Researcher: The binder covers a mostly helical surface of an archaeal DUF3368 domain-containing protein, where leucines and phenylalanines lie among charged side chains.

The target is: MQRSNEDEERLLVVSNSSIIIALARVCRLDLLEKLFGEVLVPETVWAEITVAGKPGSEKVVRAGFIRVEEVVDRRLVSLFEEFVDTGEAEAIVLAFERNAGLLLMDDRDARNLAKKLGLQVMGTLGVIALAKYKGLTSKAKPIIDKLIESGFWISRRTLEEFLRKLGESRNP

The starting minibinder is: MINFIEVFRALEKAVETGDREEFKKMVEEDPEVAKQVKLLFEILEEIPKKIKDKRDSELYEYLLELLEELKKILYQ

This is the structural model for those sequences.
């Protein structure tokens, strides 16, 4: 009974590289901090998002809310690496090791594996939708437009459906 | 509530000690453990199909050992 209240008050969030990179490139890392407080990443993810000279890497280093964590179960990482890349495998294992309530991840195969294993998963679009729902931004479309300009890939159908569900579609 | 990593570690222990009784009891007594074991079995069954170039590695041999032990527990 009382453990559900403790779980509700402390949401542990683990993230893969893609969402942090995407938001850093459009100067919206603030959304992660405002929504989740602290975000955990494995060492491989940290190395990827802090490569010197990479756009946004200095902002990531200075962010202060991203905590780097060691992944202990290297055998389980190796098992998952047969299905997903190393950073994704490490993020999934870290999520289990820390009993994370949410895993931030964009890759379809990685999200599908994590969901099959019982993890709760959210992608970049989900983060932006949640930010709008929480009042951290009035509209999602300007953020999405900047993401697309920065190289974030989204199919036309997915984008149109996403904006329609948020009431931001120009073509109902 | 038992999550996937706890089941994986319990199987590893069974393989390393040769004593499967504790793991078998876990599976028999808790439907959620049984559910996680089936998922682990499905994942491990994919390893022979995906690791053709790594068949001689110590990791590959270890994962196959986990699969064989799980088969014994589930079908024997």
């Amino acid at each position: 009974m009382q453990r559900s209240n403790e779980d509700e008050e402390r949401l542990l969030v683990v993230s893969n590289s893609s969402i942090i990179i995407a938001l850093a490139r459009v100067c919206r890392l603030d959304l992660l901090e405002k929504l989740f407080g602290e975000v955990l990443v494995p060492e491989t993810v940290w190395a990827e998002i802090t490569v010197a000279g990479k756009p946004g890497s200095e902002k990531v280093v200075r962010a202060g809310f991203i905590r780097v964590e060691e992944v202990v179960d290297r055998r389980l990482v190796s098992l998952f690496e047969e299905f997903v890349d190393t950073g994704e495998a490490e993020a999934i294992v870290l999520a289990f090791e820390r009993n994370a309530g949410l895993l931030l991840m964009d890759d379809r195969d990685a999200r599908n594996l994590a969901k099959k294993l019982g993890l709760q998963v959210m992608g970049t679009l989900g983060v932006i939708a949640l930010a709008k729902y929480k009042g951290l931004t009035s509209k999602a479309k300007p953020i999405i437009d900047k993401l697309i300009e920065s190289g974030f890939w989204i199919s036309r159908r997915t984008l149109e459906e996403f904006l329609r569900k948020l009431g931001e579609s120009r073509n109902p | 509530m038992i999550n996937f990593i706890e089941v994986f570690r319990a199987l590893e222990k069974a393989v390393e000690t040769g004593d499967r009784e504790e793991f078998k009891k876990m599976v028999e007594e808790d439907p959620e453990v049984a559910k996680q074991v089936k998922l682990l079995f499905e994942i491990l069954e994919e390893i022979p199909k995906k690791i053709k170039d790594k068949r001689d590695s110590e990791l590959y041999e270890y994962l196959l050992e986990l699969l064989e032990e799980l088969k014994k527990i589930l079908y024997q």

What kind of evidence do we have?

Modeller: Both the structures and the binding outcomes are computed, with nothing measured. Each candidate is compared with the reference, the best design so far.

Researcher: What does F8M do in the binder's first helix?

Modeller: It is predicted to bind worse. F8 rests against target R75 and L76, whereas the methionine candidate has no reliable placement. A flexible chain may be a poor substitute for the ring.

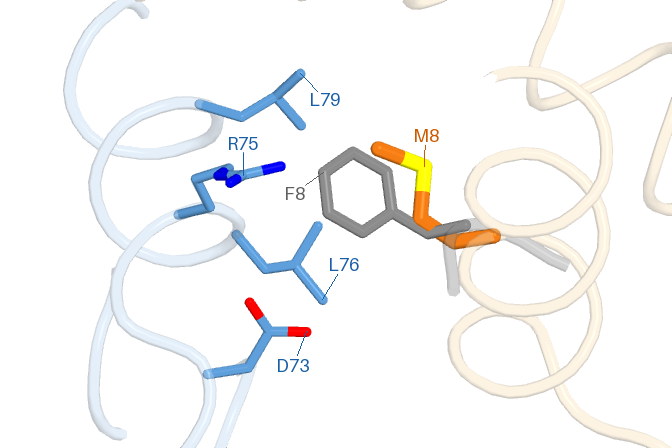
F8M near target R75, L76 and L79, with the old side chain gray, the new one orange and target residues blue. Throughout, dashed lines are the polar contacts of just the one model drawn; only those that persist from model to model count as bonds in the text.

Researcher: And L39Q, in helix 3?

Modeller: It comes out ahead in the prediction and becomes the reference. Leucine touches target K116 and L117; glutamine keeps only K116, perhaps suiting that charged neighbour better. Meanwhile, binder I43 picks up L117 and binder F4 reaches L76.

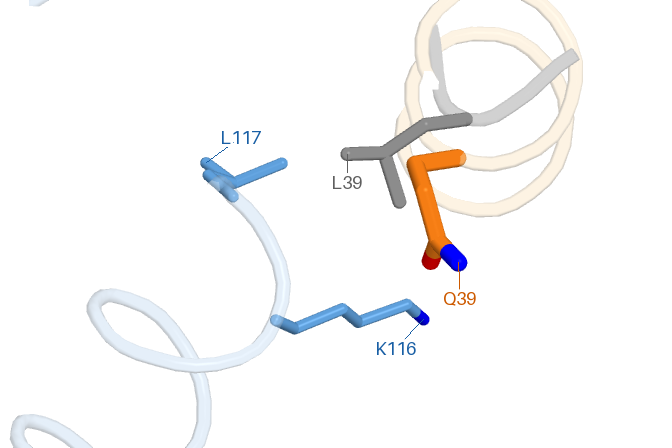
L39Q with target K116 and L117.

Researcher: How does F8I fare?

Modeller: It underperforms badly in silico. F8 contacts target L76 in the reference, and with isoleucine the binding arrangement becomes uncertain. Taken with methionine, this suggests that hydrophobicity without the ring's shape is insufficient.

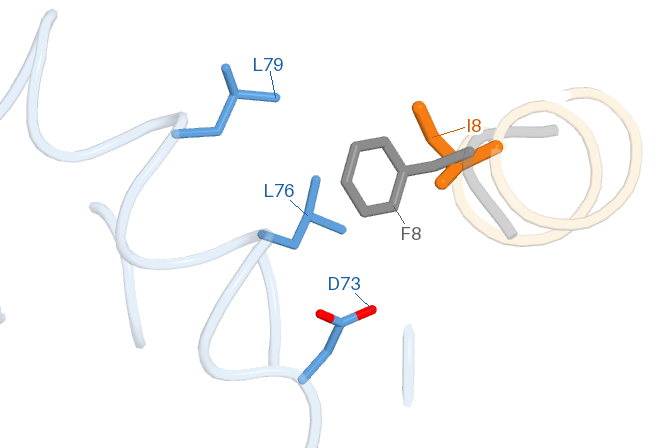
F8I with target D73, L76 and L79.

Researcher: What about I43A, in helix 3?

Modeller: It is predicted to destabilize the complex greatly. Isoleucine spans target L79, F83 and L117, but alanine reaches only L117. Binder N3, F4 and I5 also lose contacts, so this side chain's bulk probably helps seat the whole binder.

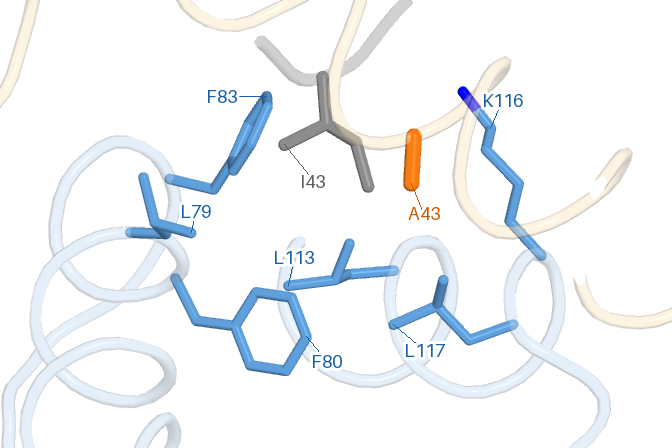
I43A among target L79, F83 and L117.

Researcher: And E12F, in helix 1?

Modeller: It is predicted to be very harmful. E12 forms a salt bridge with target R75, although it also lies near the like-charged D73. Phenylalanine cannot make that bridge, which may be why no dependable pose emerges.

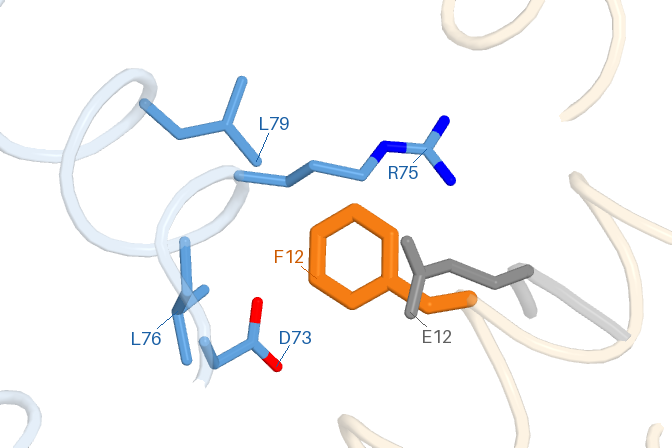
E12F near target D73 and R75.

Researcher: What about Y60F with Y62M, in helix 4?

Modeller: The pair comes out behind in the prediction. F60 gains a contact with target L79 that Y60 lacks, but M62 gives up the tyrosine's contact with R75. Binder I43 also loses L79. The two edits' effects cannot be separated.

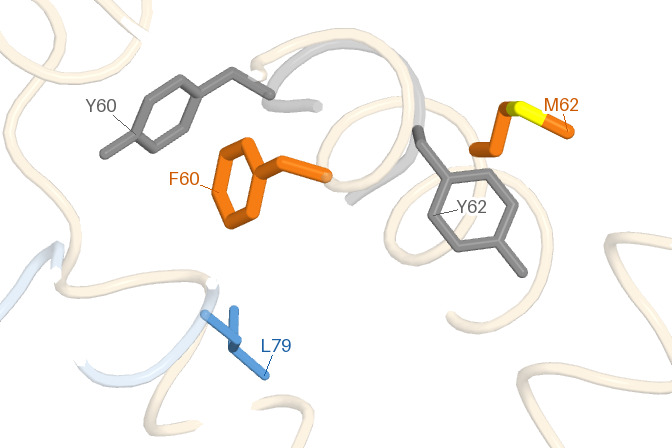
Y60F and Y62M near target L79, with the old binder overlaid on the new pose.

Researcher: What happens with E46G, in helix 3?

Modeller: It is predicted to destabilize the complex. Glutamate lies against target F83, while glycine makes no lasting contact. Uncovering that ring and making the helix more flexible could both contribute.

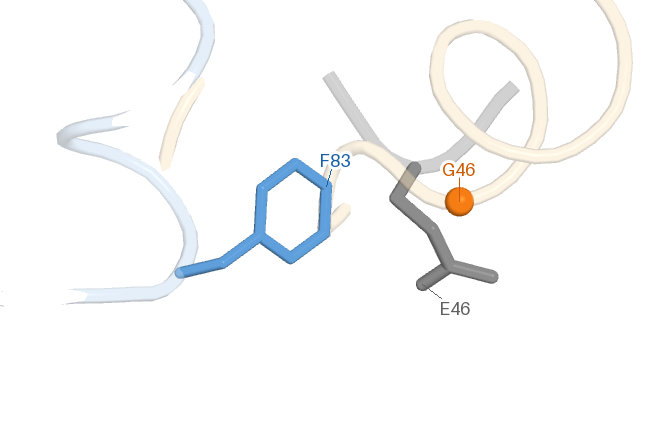
E46G beside target F83.

Researcher: And L44V, in the same helix?

Modeller: That candidate is predicted to bind far worse. Leucine reaches target L79 and the shorter valine does not. Binder I43 loses L79 too, and I5 loses D73, so length here seems to support packing nearby.

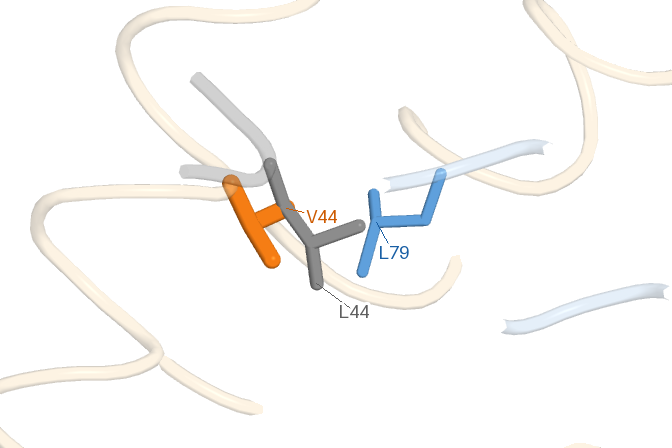
L44V beside target L79.

Researcher: What does Y62L do?

Modeller: It underperforms in silico. Leucine touches target R75 as tyrosine does, but binder I43 loses L79. An aromatic ring may suit the arginine's flat, charged end better, which would also fit the candidate containing Y62M.

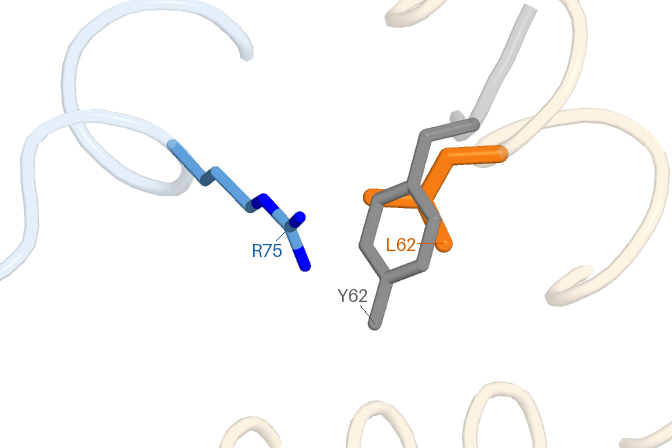
Y62L beside target R75.

Researcher: What about N3M, in the binder's opening loop?

Modeller: It comes out far behind in the prediction. Asparagine touches target F96 and hydrogen-bonds to its backbone. Methionine contacts N99 instead, and losing that polar attachment is a plausible cause.

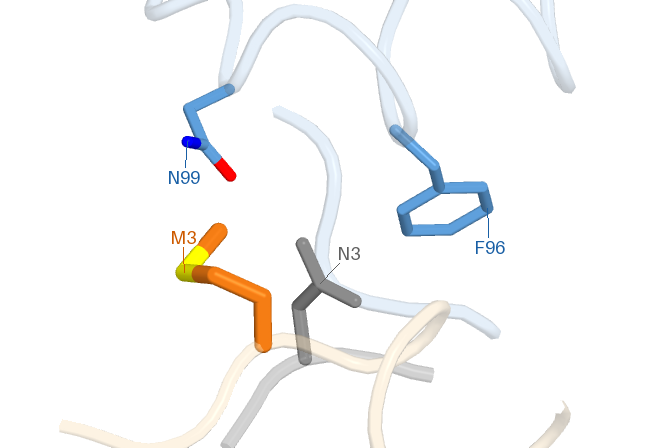
N3M with target F96 and N99.

Researcher: And L63V, in helix 4?

Modeller: It is predicted to be helpful, and joins L39Q in the reference. Leucine presses against target L79, which valine only grazes. Binder F8 now reaches L79, I43 reaches K116 and L59 reaches E82, although N3, I5 and E16 lose contacts. The smaller side chain may let its neighbours settle more favorably.

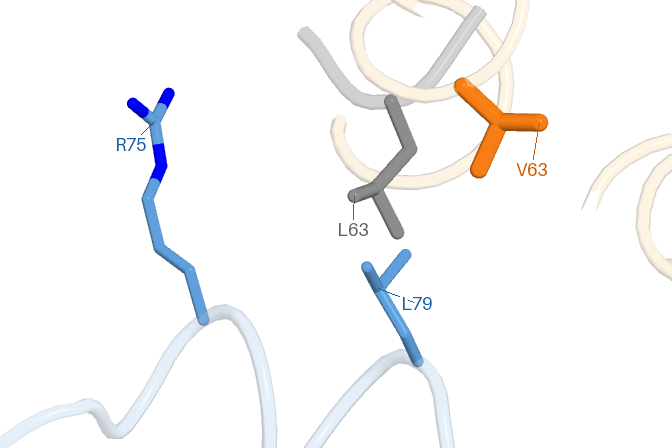
L63V near target R75 and L79.

Researcher: How do E12L and L40N fare together?

Modeller: They are predicted to destabilize the complex severely. In this reference, E12 sits near the like-charged target D73, and L40, in helix 3, brushes L117. The candidate cannot be placed with confidence. Removing the acid echoes E12F, but either edit could be responsible.

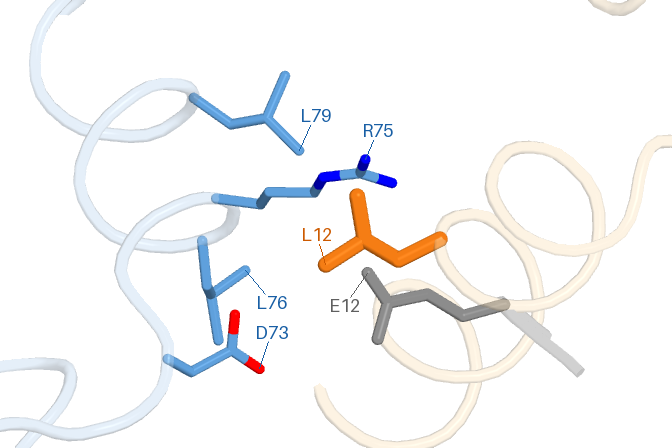
E12L near target D73 and R75.

Researcher: What about F4D, in helix 1?

Modeller: It is predicted to bind much worse. F4 nestles among target L76, F80, F96 and L117, and with aspartate no convincing complex forms in the model. A small, charged group would fill this oily hollow poorly and be costly to bury.

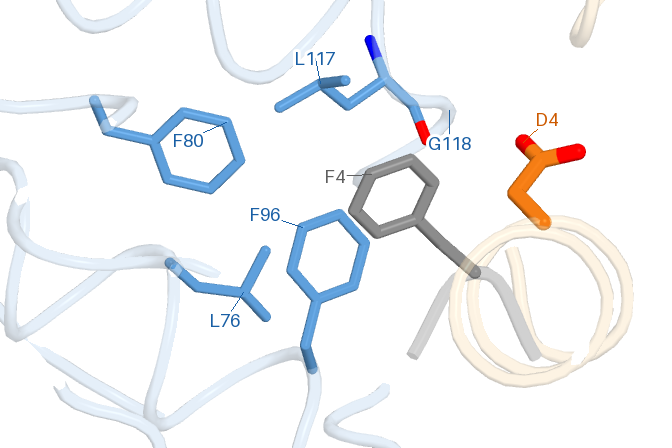
F4D among target L76, F80, F96 and L117.

Researcher: And I5H with L44D?

Modeller: The pair is predicted to be highly harmful. I5, in helix 1, touches target D73, F96 and E97, while L44 touches L79. With both replaced, the pose is uncertain. Charge beside L79 looks unfavorable, but histidine's share of the loss is unknown.

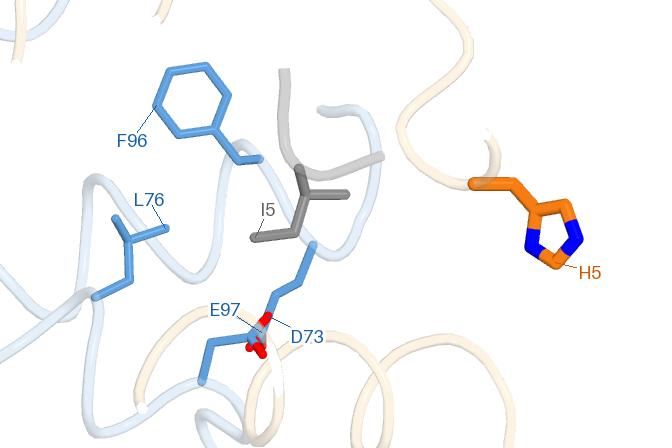
I5H near target D73, F96 and E97, with the candidate overlaid on the reference pose.

Researcher: What does N3D do?

Modeller: It comes out behind in the prediction. Asparagine now only skims target F96 and N99, and aspartate skims N99 alone. Binder I5 loses E97, and E42 loses its salt bridge to K116. Like methionine, aspartate lacks asparagine's hydrogen-bond donor, though such faint contacts leave the cause unclear.

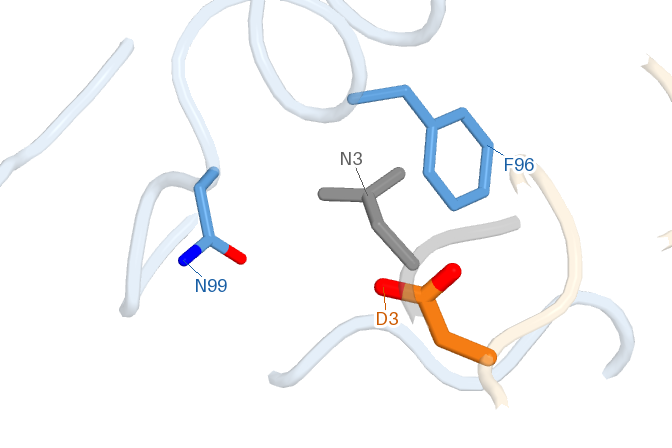
N3D with target F96 and N99.

Researcher: And E12D?

Modeller: It outperforms the reference in silico and is carried forward. Glutamate here lies near target D73 without bridging to R75; aspartate makes that salt bridge. The shorter acid seems to place its charge better, an option that neither phenylalanine nor leucine offers.

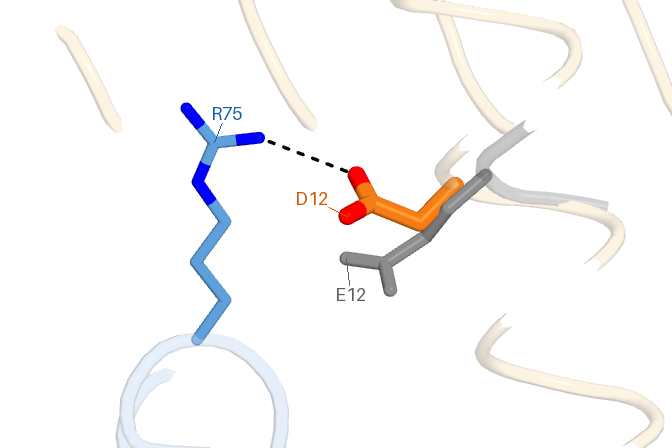
E12D beside target R75.

Researcher: What about E46Q with L59K?

Modeller: Together they are predicted to stabilize the complex, and both enter the reference. Q46 keeps the glutamate's contact with target F83. In helix 4, L59 simply touches target E82, whereas K59 adds a salt bridge to it and hydrogen-bonds to the side chain and backbone of S78. That chemistry looks well matched, but neither edit is tested alone.

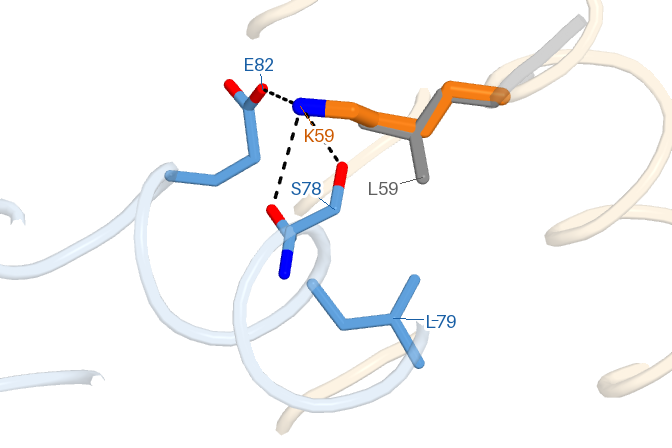
L59K with target S78, L79 and E82.

Researcher: Which design is best overall?

Modeller: The one carrying L39Q, L63V, E12D, E46Q and L59K. It has a confidently modelled interface and is predicted to bind far better than the start.

Its sequence is: MINFIEVFRALDKAVETGDREEFKKMVEEDPEVAKQVKQLFEILEQIPKKIKDKRDSEKYEYVLELLEELKKILYQ

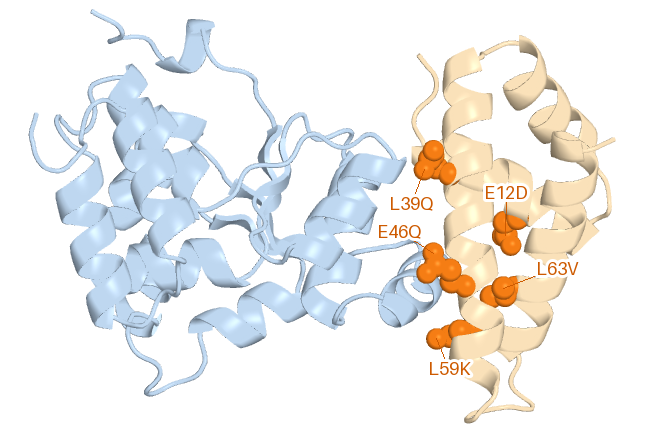
The final complex, with the target pale blue, the binder pale orange and side chains that differ from the start as orange spheres.

Researcher: So what does this target want from a binder?

Modeller: The predictions favor well-fitted hydrophobic side chains over target L76, L79, F83, F96 and L117. That means aromatic rings at binder F4 and F8, and full-length aliphatic side chains at I43 and L44, with I5 and I47 adding cover. Bulk is not favored everywhere, since position 63 does better with valine and position 39 with glutamine.

Around that patch, they favor a short acid at binder position 12 and tyrosine at 62, both facing target R75, and asparagine at 3 near the F96 backbone. Lysine at 59, facing S78 and E82, is favored in combination with glutamine at 46, against F83. The edits to avoid are those that bury charge in the hydrophobic patch, shorten positions 43 or 44, replace the interface rings, put glycine at 46 or exchange the acid at 12 for a hydrophobic side chain.